Side-chain replacements in a minibinder against 5-carboxymethyl-2-hydroxymuconate isomerase

The target was 5-carboxymethyl-2-hydroxymuconate isomerase from Budvicia aquatica.

Target sequence: MPHIHISFTPNLPAQDNLETFALNLHHAISPVVASGVENFKSYILPLNRIVFGSNDKEKALLRIDIRMYAGRSDEVKQQVAEIIINEAKKLFTDASCTTPTEISVEVRDIEKENSHSALIND

Starting binder sequence: GLIEELVEKLTDEDAELLRRVYKVHKDDYEELAPAIAIYLYYQLRTKMGLSEKEARKIAEEVKDNLTSLEEAKGYARGLIAEYEKAASQ

Structure prediction before any mutation:
């Protein structure tokens, strides 16, 4: 069950496109991790306040944390990170996107035995 | 046939995704065969406009015919080669 947390600062350009970005990630990552698209969840998380190093108000952040069941190779995790970076860059290809933006990605494991879920009214 | 028609509609980005699938799964039949099916399902839905039912049937039929690691590797490489041939024309 891949879980993707997409955190962003209020000044992020193109933030209206983050749902489409998340869907694109599901489809691009799905075959690389051999998990069907129906197993993916993305959480779009607006941040109220952020401090970058010396507190540069002209900077934006897009942070993606993906967690997947442990057991996948380092190569799979590297490909996932590359996919996320490449998809995220597309958000800012419009010439009107001039705000300096940091894209940050981390890929982490979930211990399967520690993960529990239930369906209500299924 | 339908898979040849699909290959004609793939973009460079679609082909790169298949290369990533091959790269990470080429030594593991239990991952590679399902990954090919997942890839085909999505492309059939989006490039060919197939229903969920029809795309799943085709993807599963392909997977069921990939009975060894070498067959699955050959299939993925074959799709990439057909894409490269079509893109050069």
């Amino acid at each position: 069950m891949p879980h993707i947390h997409i955190s962003f600062t209020p000044n992020l350009p193109a933030q209206d496109n983050l749902e489409t970005f998340a869907l694109n990630l599901h489809h691009a990552i799905s075959p690389v991790v051999a998990s069907g698209v129906e197993n993916f969840k993305s959480y779009i998380l607006p941040l109220n306040r952020i401090v970058f190093g010396s507190n540069d108000k002209e900077k934006a952040l897009l942070r993606i944390d993906i967690r997947m069941y442990a057991g996948r190779s380092d190569e799979v995790k590297q490909q996932v990170a590359e996919i996320i970076i490449n998809e995220a860059k597309k958000l800012f290809t419009d010439a009107s996107c001039t705000t300096p933006t940091e894209i940050s990605v981390e890929v982490r494991d979930i211990e399967k035995e520690n993960s529990h879920s239930a369906l209500i009214n299924d | 046939g339908l898979i040849e028609e699909l290959v004609e509609k793939l973009t460079d980005e679609d082909a790169e995704l298949l290369r990533r699938v091959y790269k990470v799964h080429k030594d593991d039949y239990e991952e590679l065969a399902p990954a090919i099916a997942i890839y085909l399902y999505y492309q059939l839905r989006t490039k060919m406009g197939l229903s969920e039912k029809e795309a799943r049937k085709i993807a599963e039929e392909v997977k069921d015919n990939l009975t060894s690691l070498e067959e699955a590797k050959g299939y993925a490489r074959g799709l990439i080669a057909e894409y490269e041939k079509a893109a050069s024309q």

Every structure here was computed, and every verdict on binding is a prediction drawn from a modelled interface, with nothing measured.

1. The first design combined p.Lys23His in binder helix 2 with p.Tyr42Thr in helix 3. Lys23 had formed a salt bridge with target Glu75, and Tyr42 had rested against target His27. The pair was predicted to be harmless, and the starting sequence remained the working design. His23 hydrogen-bonded to Glu75, Thr42 still reached His27, and binder Tyr39 picked up target Pro31. These contacts may have made up for the lost salt bridge.

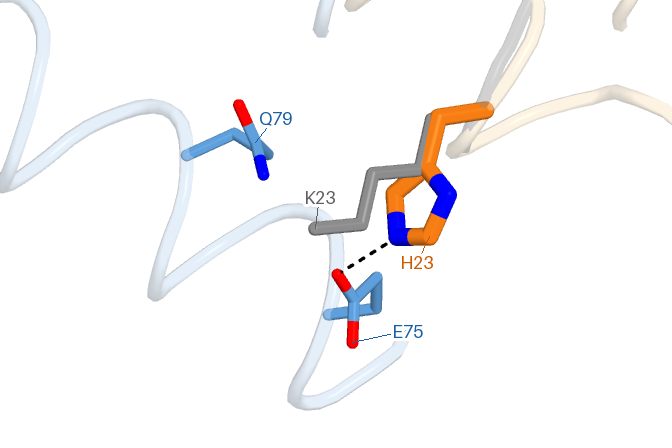
The p.Lys23His replacement beside target Glu75 and Gln79, with the old side chain in gray, the new one in orange and target residues in blue. These views use one predicted model apiece and draw its polar contacts as dashes; the discussion ignores those that don't recur across predictions.

2. The replacement p.Val24Tyr enlarged a helix 2 residue that had nestled against target Glu75, Val76 and Gln79. The modelled interaction got much weaker, and the change was dropped. No reliable bound arrangement emerged. A space suited to valine probably could not take a large aromatic ring.

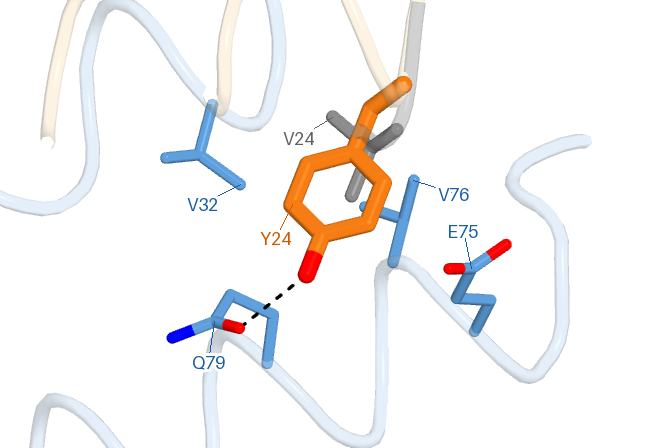
The p.Val24Tyr replacement with target Val32, Glu75, Val76 and Gln79.

3. Two helix 2 side chains were shortened by p.Glu13Asp and p.Val21Ala. Glu13 had paired with target Lys90 while lying near the like-charged Glu87, and Val21 had touched target Pro31 and Val32. This design was predicted to be very harmful and was set aside. The binder could not be placed with confidence. Lost nonpolar contact at position 21 was a plausible cause, though this design could not separate the two replacements.

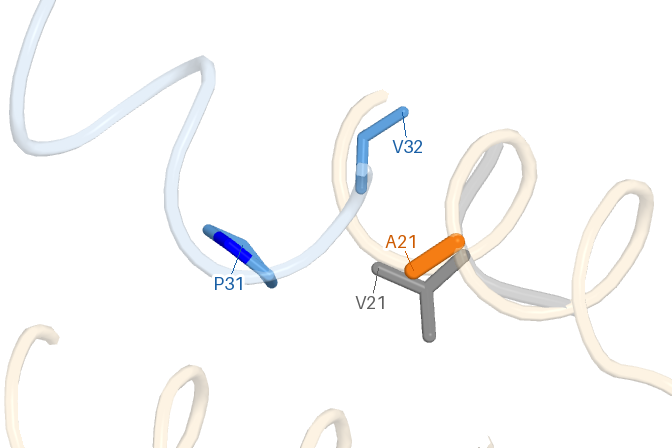
The p.Val21Ala replacement next to target Pro31 and Val32.

4. In helix 3, p.Ile38Leu altered a residue that had lain against target Ser30, Pro31, Ala34 and Ser35, where a helix gives way to a loop. The modelled interaction got stronger, and this became the working design. Leu38 kept all of those partners except Ser30, so added contact did not explain the gain. Leucine branches farther from the backbone than isoleucine and generally suits helices better, which may have allowed a more comfortable fit.

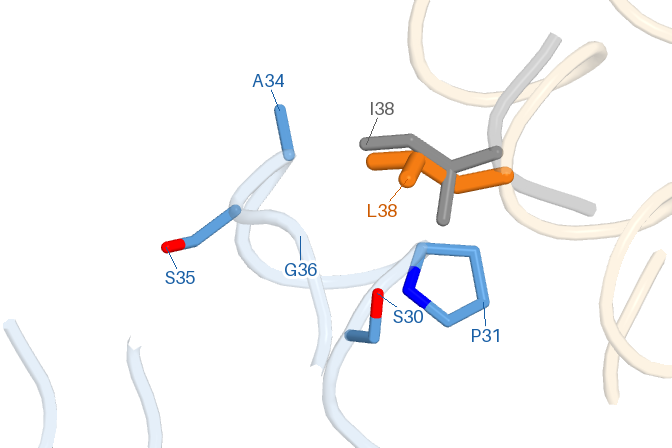
The p.Ile38Leu replacement with target Ser30, Pro31, Ala34, Ser35 and Gly36.

5. Next, p.Glu13Asp was paired with p.Ala35Gly in helix 3. Glu13 had sat between target Lys90 and Glu87, while Ala35 had only grazed target Pro31. The modelled interaction was essentially unchanged, and neither replacement was kept. Asp13 preserved the salt bridge without the close approach to Glu87, and Gly35 still brushed Pro31. Since aspartate was tolerated here, p.Val21Ala became the likelier culprit in design 3.

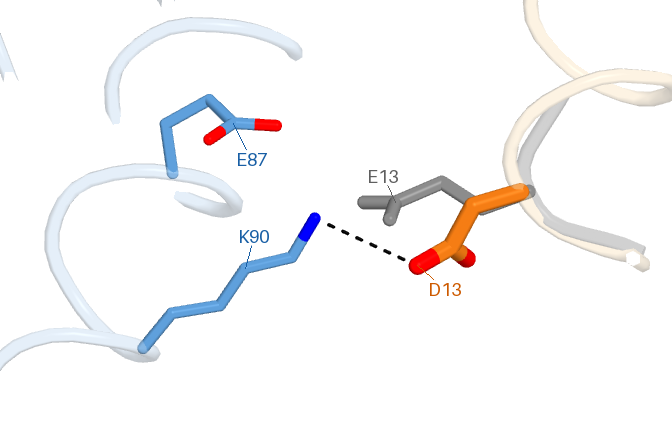
The p.Glu13Asp replacement near target Glu87 and Lys90.

6. This design carried p.Glu13Lys and p.Lys23Tyr, changing the helix 2 residues that had formed salt bridges with target Lys90 and Glu75, respectively. Together they were predicted to be very harmful, so the working design stood. Lys13 now paired with target Glu87 but pressed against the positive Lys90, while Tyr23 touched and hydrogen-bonded to Glu75. Repulsion from Lys90, the loss of the original charge pairs or tyrosine's bulk could each have contributed.

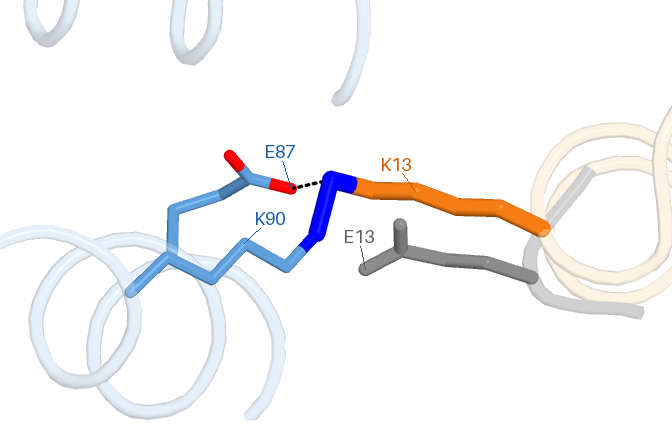
The p.Glu13Lys replacement near target Glu87 and Lys90.

7. Helix 3 received p.Leu38Thr and p.Tyr41Leu. Leu38 had covered target Pro31, Ala34 and Ser35, whereas Tyr41 had made no lasting contact with the target. The modelled interaction weakened sharply, and both were discarded. No dependable complex was obtained. Small, polar threonine may have covered the patch poorly, but losing Tyr41 could also have disturbed the binder's own structure.

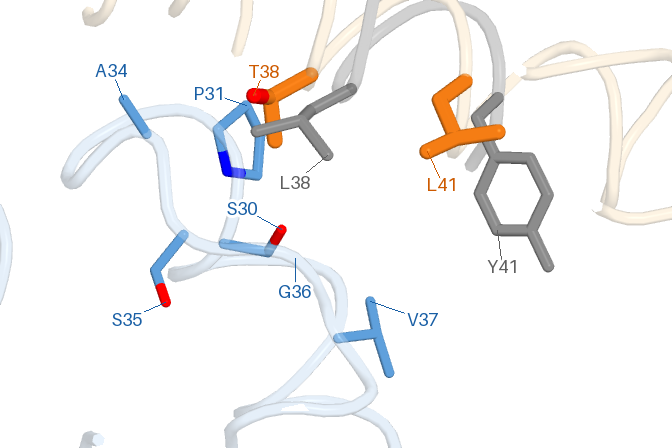
The p.Leu38Thr and p.Tyr41Leu replacements with the target stretch from Ser30 to Val37, including Pro31, Ala34 and Ser35.

8. With p.Val24Ala, the helix 2 valine against target Glu75, Val76 and Gln79 lost two methyl groups. The replacement was predicted to be harmful and was not retained. Ala24 made only glancing contact with target Val32 and Val76. Taken with design 2, this suggested a space that alanine underfilled and tyrosine overfilled.

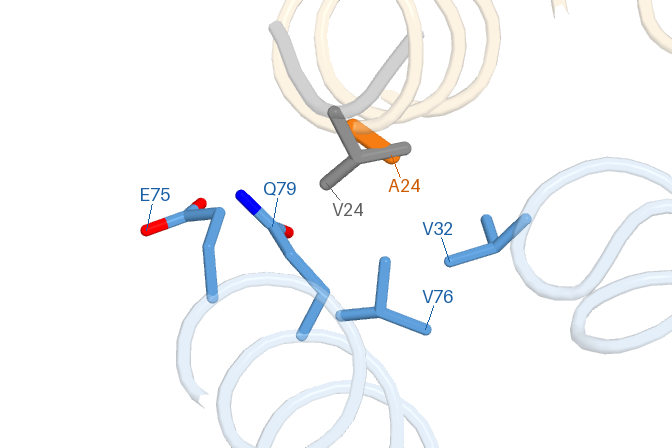
The p.Val24Ala replacement with target Val32, Glu75, Val76 and Gln79.

9. The replacements p.Val21Thr and p.Val24Lys made two helix 2 positions polar. In the working design, Val21 had touched target Pro31, and Val24 had touched Glu75, Val76 and Gln79. The modelled interaction got far weaker, and the valines stayed. The binder's position was too uncertain to assign contacts. Burying a hydroxyl or a charge without a good partner is costly, and the nearby Glu75 apparently offered the lysine no rescue, although either replacement could have been responsible.

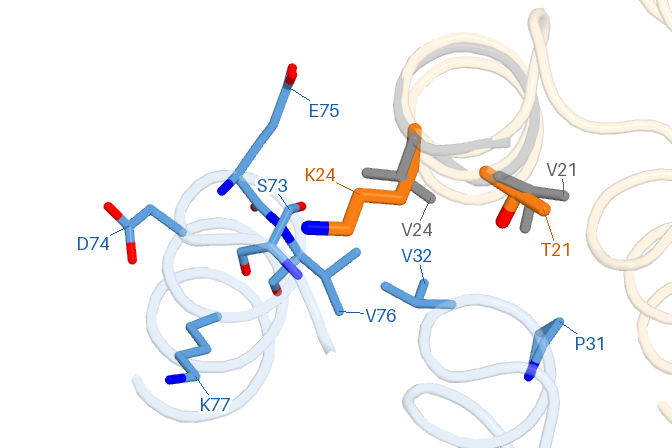
The p.Val24Lys and p.Val21Thr replacements, laid onto the earlier design's pose, near target Pro31, Val32, Glu75 and Val76.

10. Aromatic rings entered helix 2 through p.Val21Tyr and p.His25Phe. Val21 had rested on target Pro31, and His25 had hydrogen-bonded to the backbone of target Pro31 and Val32. The combination was predicted to be severely harmful and went no further. It yielded no trustworthy binding geometry. Phenylalanine's side chain cannot make histidine's hydrogen bonds, and tyrosine may have crowded Pro31, so there were two reasonable explanations.

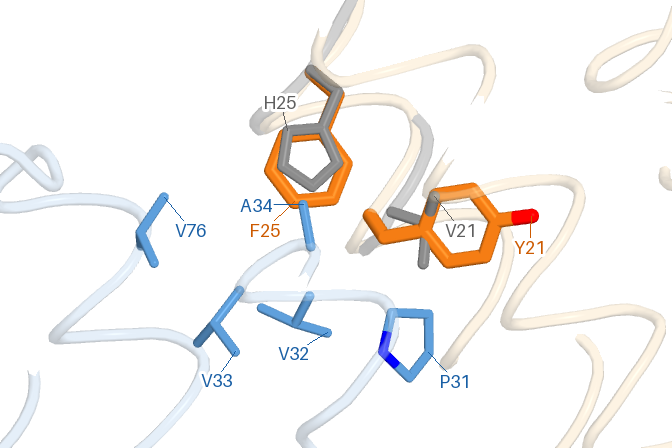
The p.His25Phe and p.Val21Tyr replacements, laid onto the earlier design's pose, near target Pro31, Val32, Val33, Ala34 and Val76.

11. This design joined p.Pro34Glu in helix 3 to p.Ala76Ile in helix 5. Neither original residue had touched the target consistently. The pair was predicted to be helpful, and both entered the working design. Binder Glu34 just reached target Ala34, and Ile76 remained out of contact, so the interface offered little explanation. Removing a proline from a helix or improving packing within the binder might have steadied the binding surface.

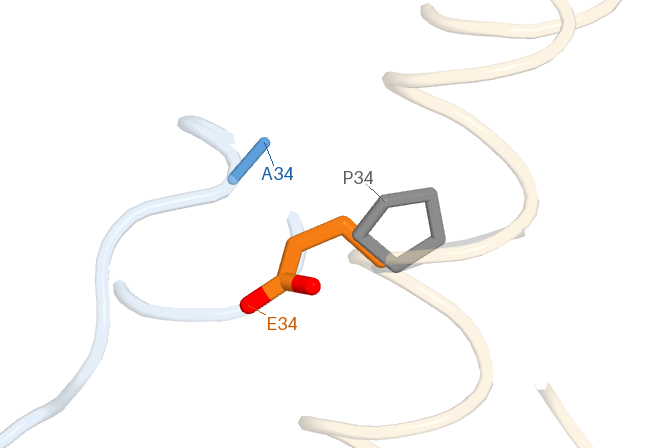
The p.Pro34Glu replacement beside target Ala34.

12. The replacement p.Ala35Phe put a large ring in helix 3, where alanine had by now settled against target Pro31. The modelled interaction became much weaker, and alanine was kept. No convincing docked arrangement was found. Because glycine had been tolerated in design 5, the simplest reading was that this position lay too close to the target for a bulky side chain.

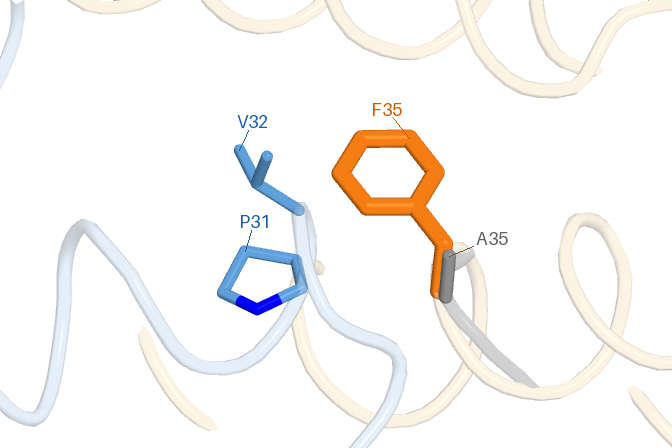
The p.Ala35Phe replacement, laid onto the earlier design's pose, near target Pro31 and Val32.

13. In helix 2, p.Arg20Phe exchanged an arginine that had hydrogen-bonded to target Gln79, lain along Gln79 and Ile83, and formed a salt bridge with Glu82. It was predicted to be very harmful and was rejected. Phe20 instead leaned on target Val32, Glu75, Val76 and Gln79. Binder Tyr42 gained target Ala28, but Leu17 lost Ala28 and Pro31, and Val24 lost Glu75. The ring's new packing seemingly could not repay the lost polar bonds and the disturbance to its neighbours.

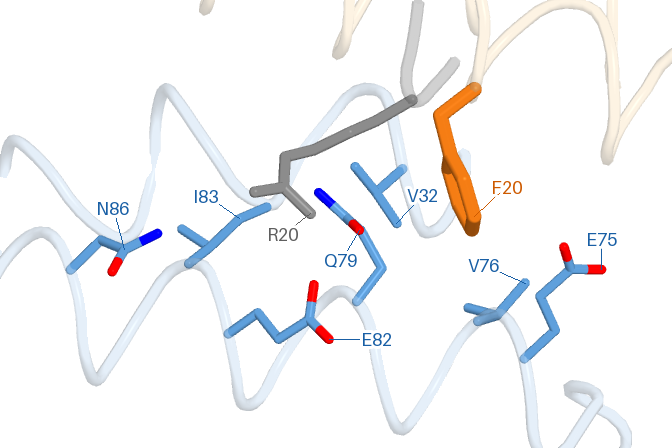
The p.Arg20Phe replacement with target Val32, Glu75, Val76, Gln79, Glu82 and Ile83.

14. The replacement p.Leu38Trp enlarged the helix 3 leucine, which by then spanned target Pro31, Ala34, Ser35 and Gly36. The modelled interaction got far weaker, so leucine stayed. Trp38 kept these partners except Ala34. Meanwhile, binder Glu34 settled onto target Ala34, Tyr39 reached target Pro31, and Arg56 formed a salt bridge with target Glu38. These additions did not account for the outcome; perhaps the large ring forced a poorer overall fit.

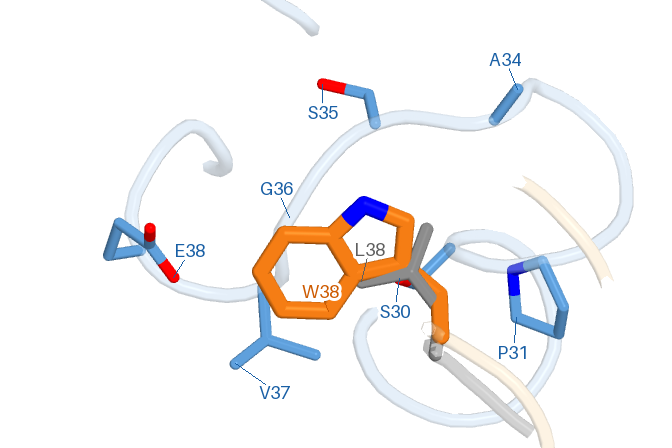
The p.Leu38Trp replacement with target Ser30, Pro31 and the stretch from Ala34 to Glu38.

15. Here p.Glu31Asn accompanied p.Ala35Gly, both in helix 3. Binder Glu31 had skimmed target Ala34, and Ala35 had rested on target Pro31. The modelled interaction strengthened, and both were carried into the working design. Asn31 and binder Glu34 now sat against target Ala34, and Tyr39 met Pro31, which Gly35 touched only lightly. Smaller side chains may have let the helix seat more closely. Gly35 had brought no clear gain in design 5, but its partner and background differed there, so Asn31 could not take sole credit.

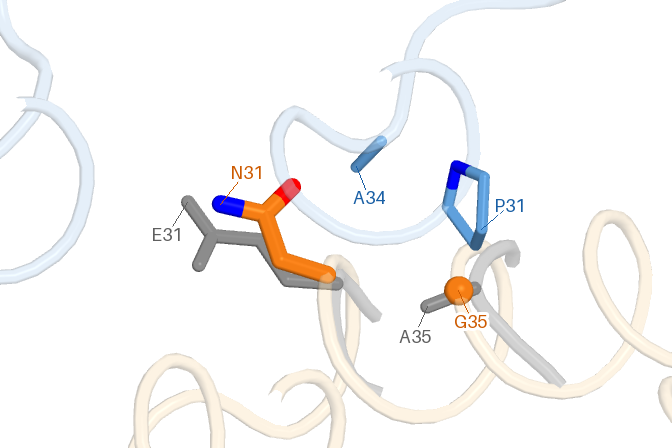
The p.Glu31Asn and p.Ala35Gly replacements near target Pro31 and Ala34.

16. This design combined p.Leu17Ala in helix 2 with p.Glu34Ser in helix 3. Leu17 had contacted target Ala28 and Pro31, and binder Glu34 had contacted target Ala34. The replacements were predicted to be harmful, and neither was adopted. Ala17 no longer held any stable contact, and Ser34 scarcely reached Ala34. Binder Arg20 gained target Val32, but Val24 lost Glu75 and Leu38 lost Gly36. Trimming both side chains probably left the surfaces less well matched.

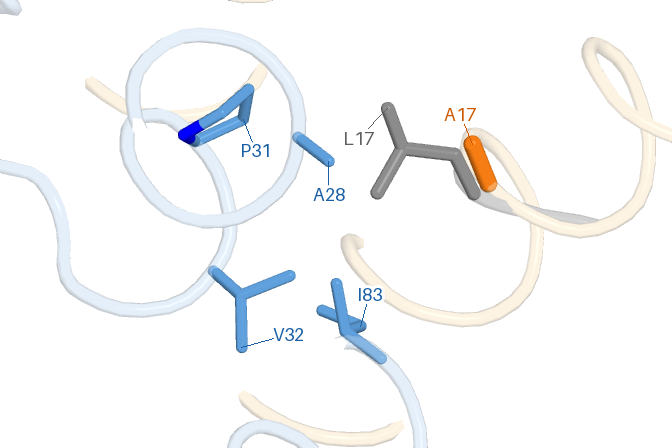
The p.Leu17Ala replacement with target Ala28, Pro31, Val32 and Ile83.

17. The replacement p.Val24Ala in helix 2 returned, alongside p.Lys85Arg in helix 5. Val24 had been touching target Val32, Glu75, Val76 and Gln79, while Lys85 had no persistent target contact. The pair was predicted to be harmless, and the working design was left unchanged. Ala24 again only brushed Val32 and Val76, and Arg85 made no steady contact. The contacts did not explain the difference from design 8. The intervening replacements or Arg85 may have cushioned the loss of packing.

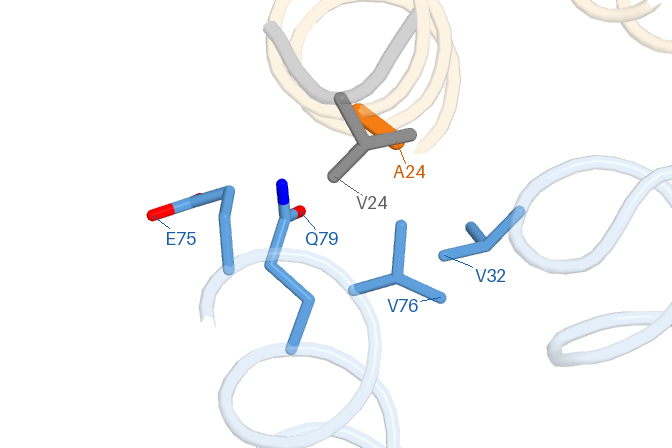
The p.Val24Ala replacement with target Val32, Glu75, Val76 and Gln79.

The best design overall was design 15, which carried p.Glu31Asn, p.Pro34Glu, p.Ala35Gly, p.Ile38Leu and p.Ala76Ile. Its interface was modelled with confidence, and its predicted interaction was far stronger than that of the starting binder.

Final binder sequence: GLIEELVEKLTDEDAELLRRVYKVHKDDYENLAEGIALYLYYQLRTKMGLSEKEARKIAEEVKDNLTSLEEAKGYIRGLIAEYEKAASQ

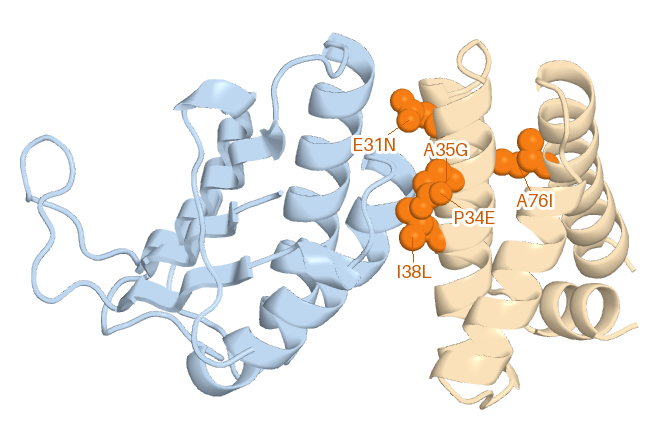
The whole final complex, with the target in pale blue, the binder in pale orange and the side chains that differ from the start as orange spheres.

Against this target, the predictions favored modest nonpolar side chains from binder helix 2 over the patch around target Ala28, Pro31, Val32 and Val76. These were Leu17, Val21 and Val24, although alanine at 24 was tolerated in one setting. Polar partners completed that face: His25 for the backbone of target Pro31 and Val32, Arg20 for Gln79 and Glu82, and an acidic residue at 13 for Lys90. Lys23 paired with target Glu75, and histidine there, tried alongside threonine at 42, appeared acceptable.

On helix 3, the predictions favored leucine at 38 against target Pro31 and the Ala34 to Gly36 loop, with glycine or alanine at 35. Binder Tyr39 and Tyr42 added contacts with target Pro31 and His27. Asn31 and Glu34 bordered target Ala34, and Ile76 lay away from the target, but each of these three was introduced only as part of a pair.

The clearest thing to avoid was a large aromatic side chain at binder position 20, 24, 35 or 38, each predicted to be very harmful on its own. Paired replacements also argued, less directly, against shrinking Leu17, changing Val21, making position 24 or 38 polar, removing His25's hydrogen bonds, or giving up both salt bridges at 13 and 23.